User: The target is a DUF5615 domain-containing protein from an Acidimicrobiales bacterium.

Target sequence: MRLLIDEMHSPRVAEALRADGWDAVALAEDGTLRGSPDARLLAVAVEAGRTMVTEDNGDFLRLAHLSRSEGNAHCGIIITASTRFYRGSVAYPNNLIEALRRFLAAPPVDGDTWVWWLS

Starting antibody Fv, numbered sequentially along its heavy (H:) and light (L:) chains: VH: EVQLVESGGGVVQPGRSLRLSCAASEFTINDFTMHWVRQAPGKGLEWVALIVRGRNFKYYADSVKGRFTISRDNSKNTLYLQMNSLRAEDTAVYYCARLRGRELLGFGEIEVWGQGTTVTVSS VL: EIVMTQSPAFMSATPGDKVNISCKASQDIKRQLNWYQQKPGEAAIFIIQEASKLQPGISPRFSGSGYGTDFTLTINNIESEDAAYYFCLQTFDLPLTFGGGTKVEIK

Predicted starting complex, target first:
């Protein structure tokens, strides 16, 4: 599973996952795509074959609904609830990194076009 | 050499349908995101639709959404544009286009273009 | 959708001139703007990527600049072979949108 981590998350998340041997890229590391509209970023993620990792306060949930209604497949969306992975917490980003490690080691999803709330 | 050849254009009445074909040579069409672009007489280019490489992900211009369908047949290495409920404003030369090779985090750039096929919608 | 306004629609130039072609976006598109050259009866040629990146095989007489909403294609020391239609394309958001085009003729 290959990840694309949305720009609001610390670039240390992708760095840690890559150190484990996972294919993860952060938008915060890419000056070309930073600030792009979420519809554009979903299309980029699909074109790159990447699962999107994003917060619940963006447009991606709305876009996921639109994709399903239009029959558009995507490579999966992982939602990181801002109340669970609060970026102002001292636990952040280590708590998110550990949750993503658990997810990647035993994904509770199969196929494409899924939306999963990270626990 | 890498080539795209469009066909299936013609003269049709409003409300009719046409299917355009784009035959790809020297590359596998499913490995690339493909586009349709059109140019009305005396006007600039208008992007029509895309289909993402290897995926069932499609996007359409508002002017054609609900009437046109982009698709591909990998066994024939061919891209299609199904055009239903044609209108006079759909009159144009239609081009298929390929993105430049794979990109890590972005749409590539439209790089390879066909020569076009003409659609005329008139009563 | 993002509207691209390209100007001028037509220009005539003398060999050796410096020519500027403008594209304006209706909103901030960062540097996500490409330039294309199309000669009559030919497929379009990709000349500038992301506002300023000259493509391989394209004459260094071509350059691009801009960020945000205002973009310029510059042709230095224009030659008769540069007579063509030039188009910008924004790739920042879907749907993708083109400028109206600029016809460049050489006297």
């Amino acid at each position: 599973m290959r990840l694309l981590i949305d720009e609001m998350h610390s670039p240390r998340v992708a760095e840690a996952l890559r150190a484990d041997g996972w294919d993860a890229v952060a938008l915060a590391e890419d000056g070309t795509l930073r600030g792009s509209p979420d519809a554009r970023l979903l299309a980029v993620a699909v074109e790159a074959g990447r699962t999107m990792v994003t917060e619940d306060n963006g447009d991606f949930l709305r876009l996921a609904h639109l994709s399903r209604s239009e029959g558009n497949a995507h490579c999966g969306i992982i939602i990181t609830a801002s109340t669970r992975f609060y970026r102002g917490s001292v636990a952040y980003p280590n708590n998110l990194i550990e949750a993503l490690r658990r997810f990647l080691a035993a994904p509770p999803v199969d196929g494409d076009t899924w939306v999963w709330w990270l626990s | 050499e890498v080539q795209l050849v469009e066909s299936g254009g013609g003269v049709v009445q409003p409300g009719r349908s046409l299917r355009l074909s784009c035959a790809a040579s020297e590359f596998t069409i499913n490995d690339f995101t493909m586009h349709w672009v059109r140019q009305a007489p005396g006007k600039g280019l208008e992007w029509v639709a895309l289909i993402v490489r290897g995926r069932n992900f499609k996007y359409y211009a508002d002017s054609v959404k609900g009437r046109f369908t982009i698709s591909r047949d990998n066994s024939k290495n061919t891209l299609y544009l199904q055009m239903n409920s044609l209108r006079a404003e759909d009159t144009a030369v239609y081009y298929c286009a390929r993105l430049r090779g794979r990109e890590l985090l972005g749409f590539g750039e439209i790089e390879v273009w066909g020569q076009g096929t003409t659609v005329t919608v008139s009563s | 959708e993002i509207v691209m306004t390209q100007s001028p629609a037509f220009m005539s130039a003398t060999p050796g001139d410096k020519v500027n072609i403008s594209c304006k976006a209706s909103q901030d598109i960062k540097r996500q703007l490409n330039w294309y050259q199309q000669k009559p009866g030919e497929a379009a040629i990709f000349i500038i990527q992301e506002a300023s990146k000259l493509q391989p095989g394209i004459s260094p007489r071509f350059s691009g600049s801009g960020y945000g909403t205002d973009f310029t294609l510059t042709i230095n020391n224009i030659e008769s072979e540069d007579a063509a239609y030039y188009f910008c394309l924004q790739t920042f958001d879907l749907p993708l949108t083109f400028g109206g085009g600029t016809k460049v003729e050489i006297k």

Reply: All structures and changes in binding discussed here come from computation, not from measurement.

User: The first round is L:T91N+L:D93N. L:T91 hydrogen-bonds through its backbone to the target's R40, and L:D93 rests against its P37. What happens?

Reply: The variant badly underperforms the starting design in silico. No reliable bound arrangement emerges, so contacts cannot explain the loss.

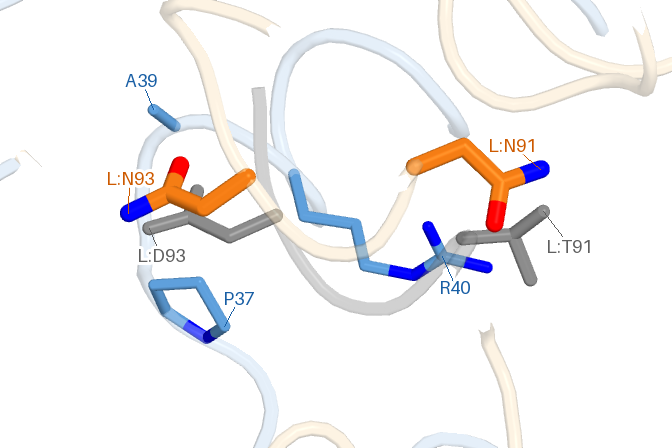
L:D93N and L:T91N near P37, A39 and R40, with old side chains gray, new ones orange and target residues blue. Each close-up shows one of several predicted models, with close polar atoms joined by dashes; the description keeps to bonds found in a majority of the models.

User: What about H:R55L+H:K58S? The arginine lies against the target's V46 and C75, and the lysine's backbone bonds to N72.

Reply: It is far inferior by the score, and its placement is uncertain. Removing positive charge near an acidic target surface may contribute.

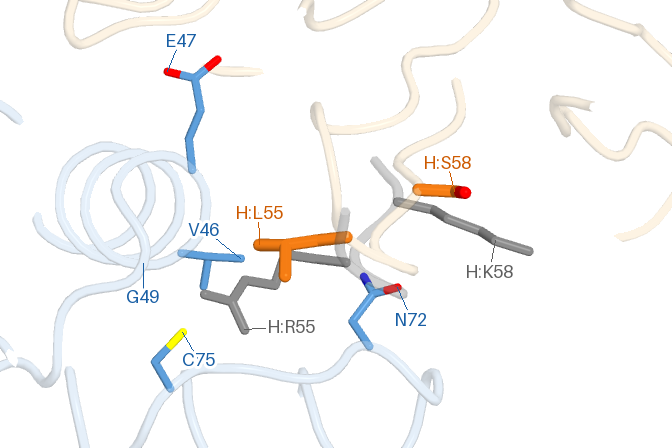
H:R55L and H:K58S beside target V46, N72 and C75.

User: H:T33 hydrogen-bonds to the target's E47, and L:F92 covers S36 and P37. How does H:T33Y+L:F92M fare?

Reply: It underperforms heavily in silico, with no dependable binding geometry. Tyrosine may be too bulky for the threonine's place, though either mutation could be responsible.

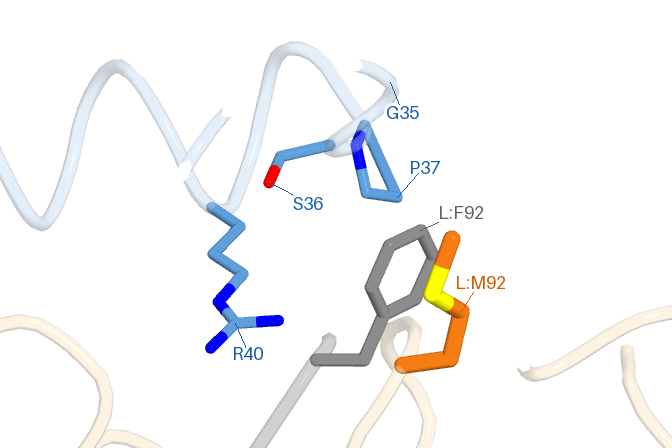
L:F92M with target G35, S36, P37 and R40.

User: Next is H:E103S+L:L96F. The glutamate grazes target E47, and the leucine makes no stable target contact.

Reply: This pair is superior by the score and becomes the working design. The contacts stay much the same and don't explain the gain, although removing an acid near E47 might ease repulsion.

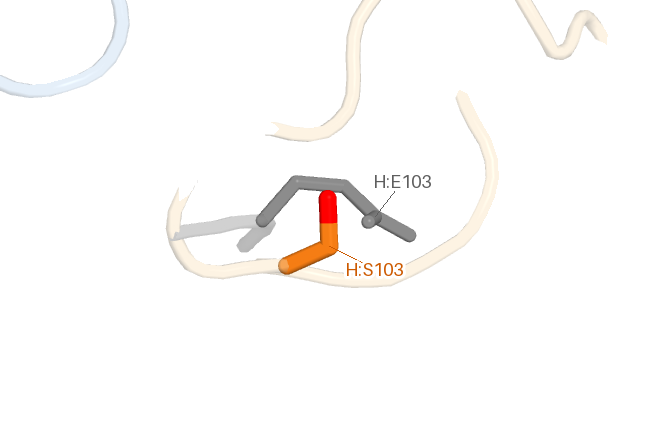
H:E103S, with no target residue close enough to draw.

User: And H:R53E+H:F57Y? H:R53 leans on target E47 and bonds to its backbone, while H:F57 nestles among L42, A43, V46 and N72.

Reply: It underperforms the working design in silico. The glutamate loses steady contact, and the tyrosine keeps only N72. H:L104 reaches A43, but H:V52 leaves V46. An acid beside E47 and a hydroxyl in a mostly nonpolar patch are both plausible costs.

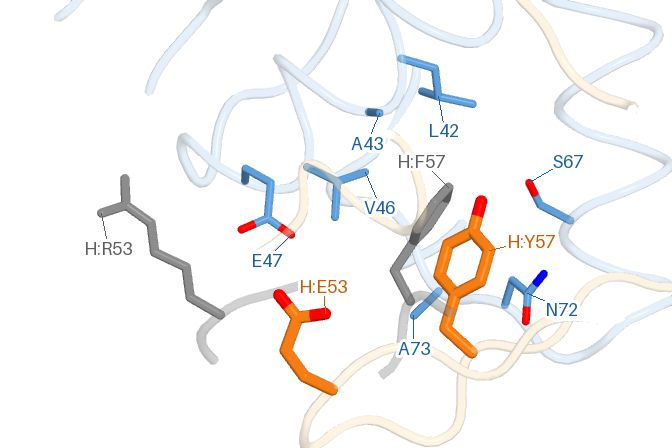
H:F57Y and H:R53E near target L42, A43, V46, E47 and N72.

User: L:Q32 only brushes the target's T32 and R40, as L:L94 does A39 and A43. What does L:Q32K+L:L94F do?

Reply: The score is essentially level, so neither mutation is kept. L:F94 settles onto A39 and A43, and L:F92 gains G35, but L:K32 presses against the likewise positive R40. Better packing and repulsion may cancel.

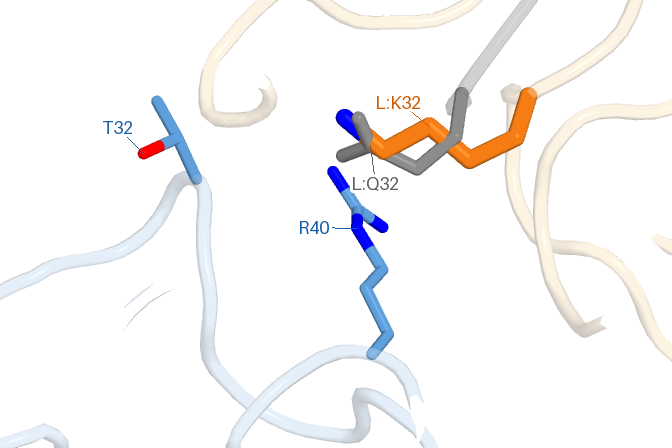
L:Q32K beside target T32 and R40.

User: Now H:L99E+L:L94F, where H:L99 skims target E47 and L:L94 skims A39 and A43.

Reply: It outperforms by a wide margin in silico and becomes the working design. L:F94 again covers both alanines, whose small side chains leave room for a ring. H:L105 gains V44, L:Q32 gains R40 and L:F92 gains G35. H:E99 sits near the like-charged E47, so its contacts suggest no benefit, but neither mutation is tested alone.

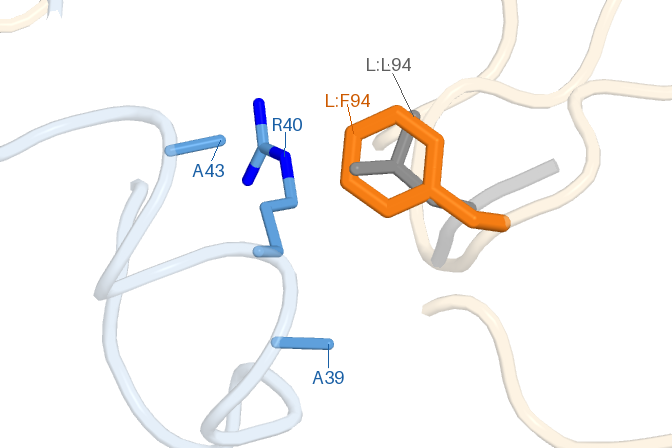
L:L94F with target A39, R40 and A43.

User: What of H:T33L+H:V52I+H:N56D+H:K58V? H:T33 bonds to target E47, H:V52 touches V46 and E47, H:N56 bonds to the G71 and A73 backbone, and H:K58's backbone bonds to N72.

Reply: By the score, this is much inferior. H:V58 keeps its backbone bond and H:Y59 gains one to A39, but H:L33 and H:D56 lose their hydrogen bonds, and H:I52 shifts to A43. Losing those polar anchors probably matters.

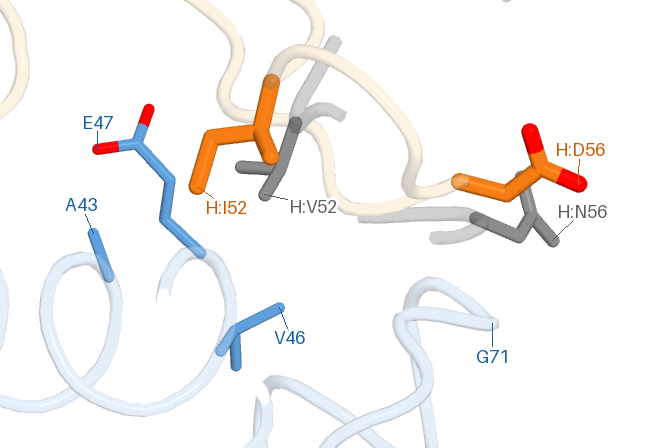
H:V52I and H:N56D near target A43, V46, E47 and G71.

User: Then comes H:R102S+H:F107L+H:G108V+L:Q32K. H:R102 and H:G108 have no lasting target contact. H:F107 lies on A43, V44 and E47, with a backbone bond to R40, and L:Q32 bonds to R40 and the T32 backbone.

Reply: The combination outperforms in silico, and all four mutations enter the working design. H:S102 and H:L107 make no steady contact, H:V108 grazes R40, and L:K32 keeps just the T32 bond. L:T91 loses its bond to R40, while L:F94 and L:F96 now pack against that arginine. Aromatic rings pair well with arginine, so this rearrangement may outweigh the lost contacts.

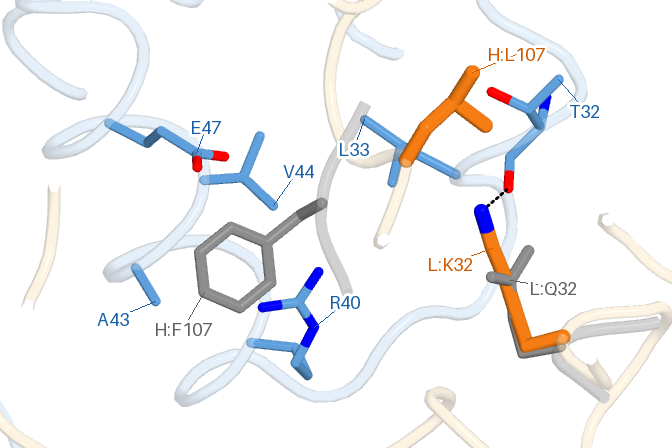
H:F107L and L:Q32K around target T32, R40, A43, V44 and E47.

User: H:T33 bonds to the side chain of target E47, and H:R53 to its backbone. How about H:T33N+H:R53N?

Reply: That is inferior by the score. H:N33 preserves the hydrogen bond and H:R55 gains one to the V46 backbone, but H:N53 hardly reaches E47. Losing arginine's length and charge is the likelier cost.

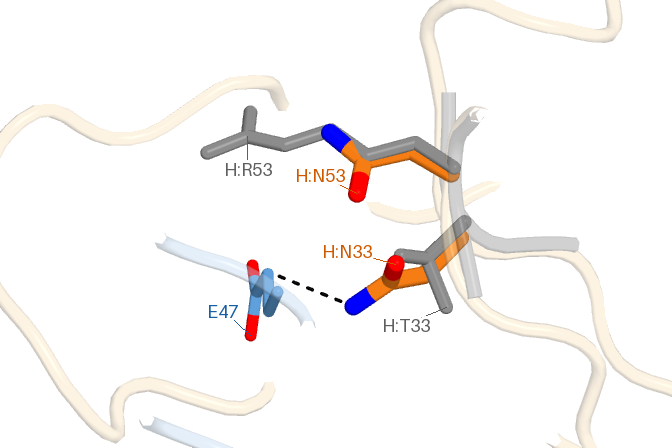
H:T33N and H:R53N beside target E47.

User: And H:F57L+H:Y59A? The phenylalanine contacts target L42, A43, V46 and N72, while the tyrosine just brushes A39.

Reply: It underperforms severely in silico, and no trustworthy complex is predicted. Smaller side chains may leave this nonpolar patch poorly filled.

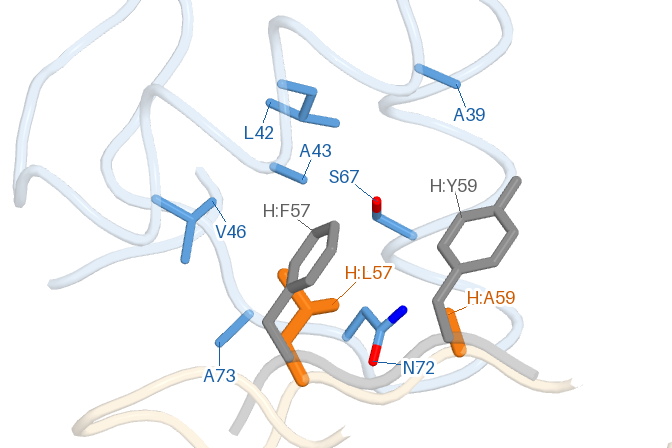
H:F57L and H:Y59A laid onto the earlier design's pose, near target A39, L42, A43, V46 and N72.

User: L:R31 lightly touches target T32, and L:F92 spans G35, S36 and P37. What follows from L:R31Y+L:F92L?

Reply: The score marks it as inferior. L:Y31 finds no stable contact, and L:L92 retains only P37. A broad, flat ring probably covers this loop better than leucine can.

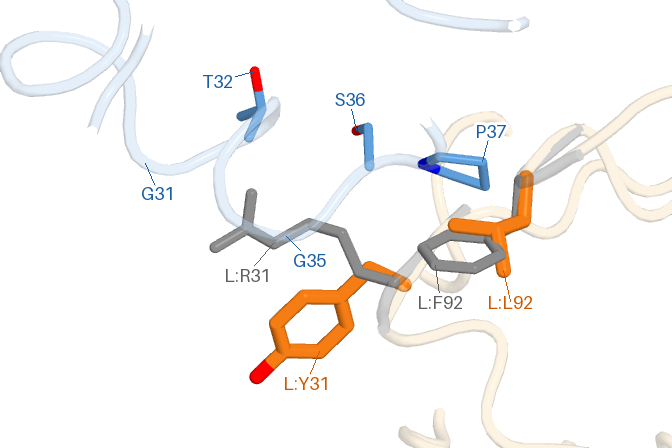
L:F92L and L:R31Y near target T32, G35, S36 and P37.

User: What about H:E99I+H:V108F, with H:E99 near target E47 and H:V108 at the edge of R40?

Reply: In silico, it underperforms. H:I99 makes no steady contact, while H:F108 lies across R40, A43 and V44. L:F96 loses R40, H:L105 loses V44, and L:K32 approaches R40's positive charge. The new ring may displace useful contacts, and removing the apparent repulsion at E47 brings no net gain.

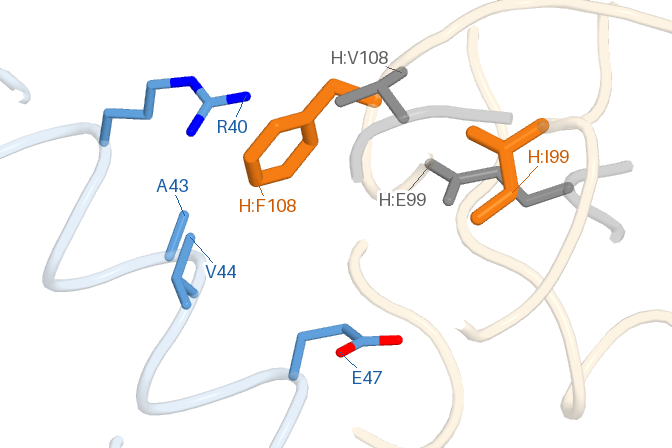
H:V108F and H:E99I with target R40, A43, V44 and E47.

User: H:V52 sits on target V46 and E47, and L:F96 on R40. How does H:V52Y+L:F96W do?

Reply: It is inferior by a large margin on the score, without a credible bound geometry. Both side chains grow, so crowding is a reasonable guess.

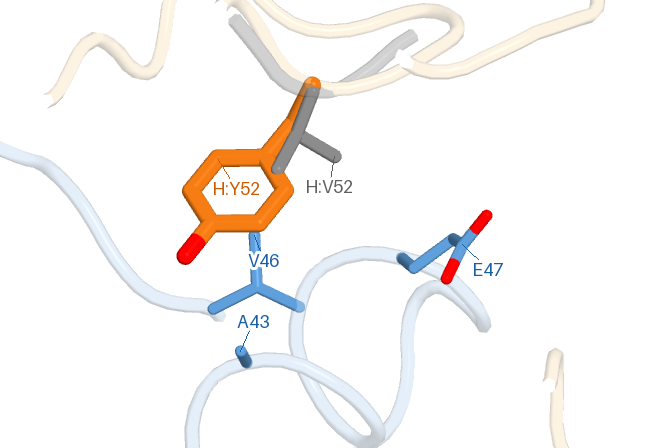
H:V52Y near target A43, V46 and E47.

User: And H:E99H+L:F94Y? H:E99 neighbors target E47, and L:F94 covers A39, R40 and A43.

Reply: The pair greatly underperforms in silico. Yet H:H99 hydrogen-bonds to E47, L:Y94 keeps its packing and bonds to R40, and L:T91 regains its R40 bond. H:L105 does lose V44, but the contacts hardly explain so large a drop. Burying polar groups may cost more than the bonds repay.

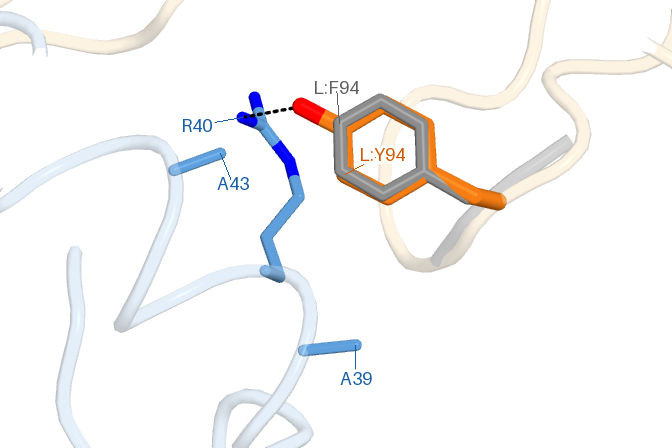
L:F94Y with target A39, R40 and A43.

User: What happens with H:G106I+H:V108T? The glycine skims target L33, R40 and V44, and the valine skims R40.

Reply: The result is far inferior by the score. H:T108 and L:T91 bond to R40, while H:I106 only grazes E47. The loop may need glycine's small size or flexibility.

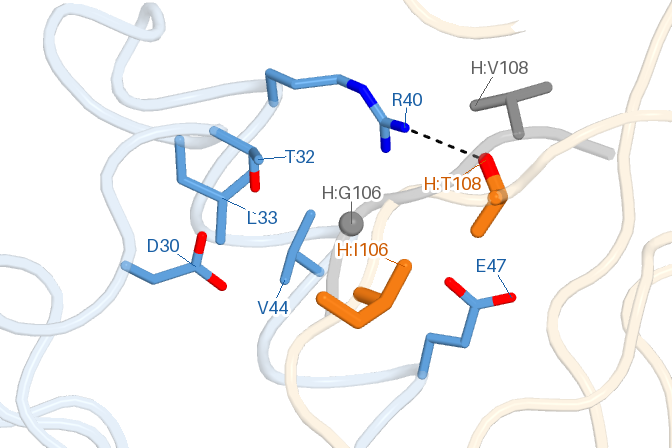
H:G106I and H:V108T near target L33, R40, V44 and E47.

User: Which design is best overall, and what does this target want?

Reply: The best is the working design from round nine, which far outperforms the start in silico and has a confidently predicted interface. It carries H:L99E+H:R102S+H:E103S+H:F107L+H:G108V+L:Q32K+L:L94F+L:L96F.

Final sequence: VH: EVQLVESGGGVVQPGRSLRLSCAASEFTINDFTMHWVRQAPGKGLEWVALIVRGRNFKYYADSVKGRFTISRDNSKNTLYLQMNSLRAEDTAVYYCARERGSSLLGLVEIEVWGQGTTVTVSS VL: EIVMTQSPAFMSATPGDKVNISCKASQDIKRKLNWYQQKPGEAAIFIIQEASKLQPGISPRFSGSGYGTDFTLTINNIESEDAAYYFCLQTFDFPFTFGGGTKVEIK

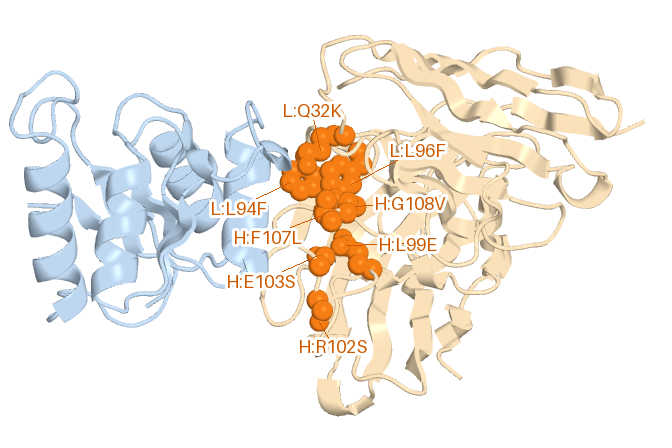
The whole final complex, with the target pale blue, the binder pale orange and side chains that differ from the start as orange spheres.

The predictions favor aromatic cover along the target's helix from A39 to E47 and the loop before it. Phenylalanine suits L:92 over G35 to P37, L:94 over A39, R40 and A43, L:96 against R40, and H:57 among L42, A43 and V46. Smaller nonpolar residues complete the packing, with H:V52 on V46 and H:L105 on V44.

They also favor keeping the polar anchors: H:T33 and H:R53 at target E47, H:N56 and the H:K58 backbone along G71 to A73, and a donor at L:32 for the T32 backbone. Framework H:K65 adds a salt bridge to E70. H:E99 belongs to the best design despite its charge, for reasons the contacts don't reveal.

Since mutations always come in groups, the cautions are tentative. The predictions argue against replacing those phenylalanines, shortening H:R53 or reversing its charge, and adding bulk at H:33, H:52, H:106 or beyond valine at H:108. They also discourage adding hydrogen bonds to R40 or E47 at the expense of nonpolar packing.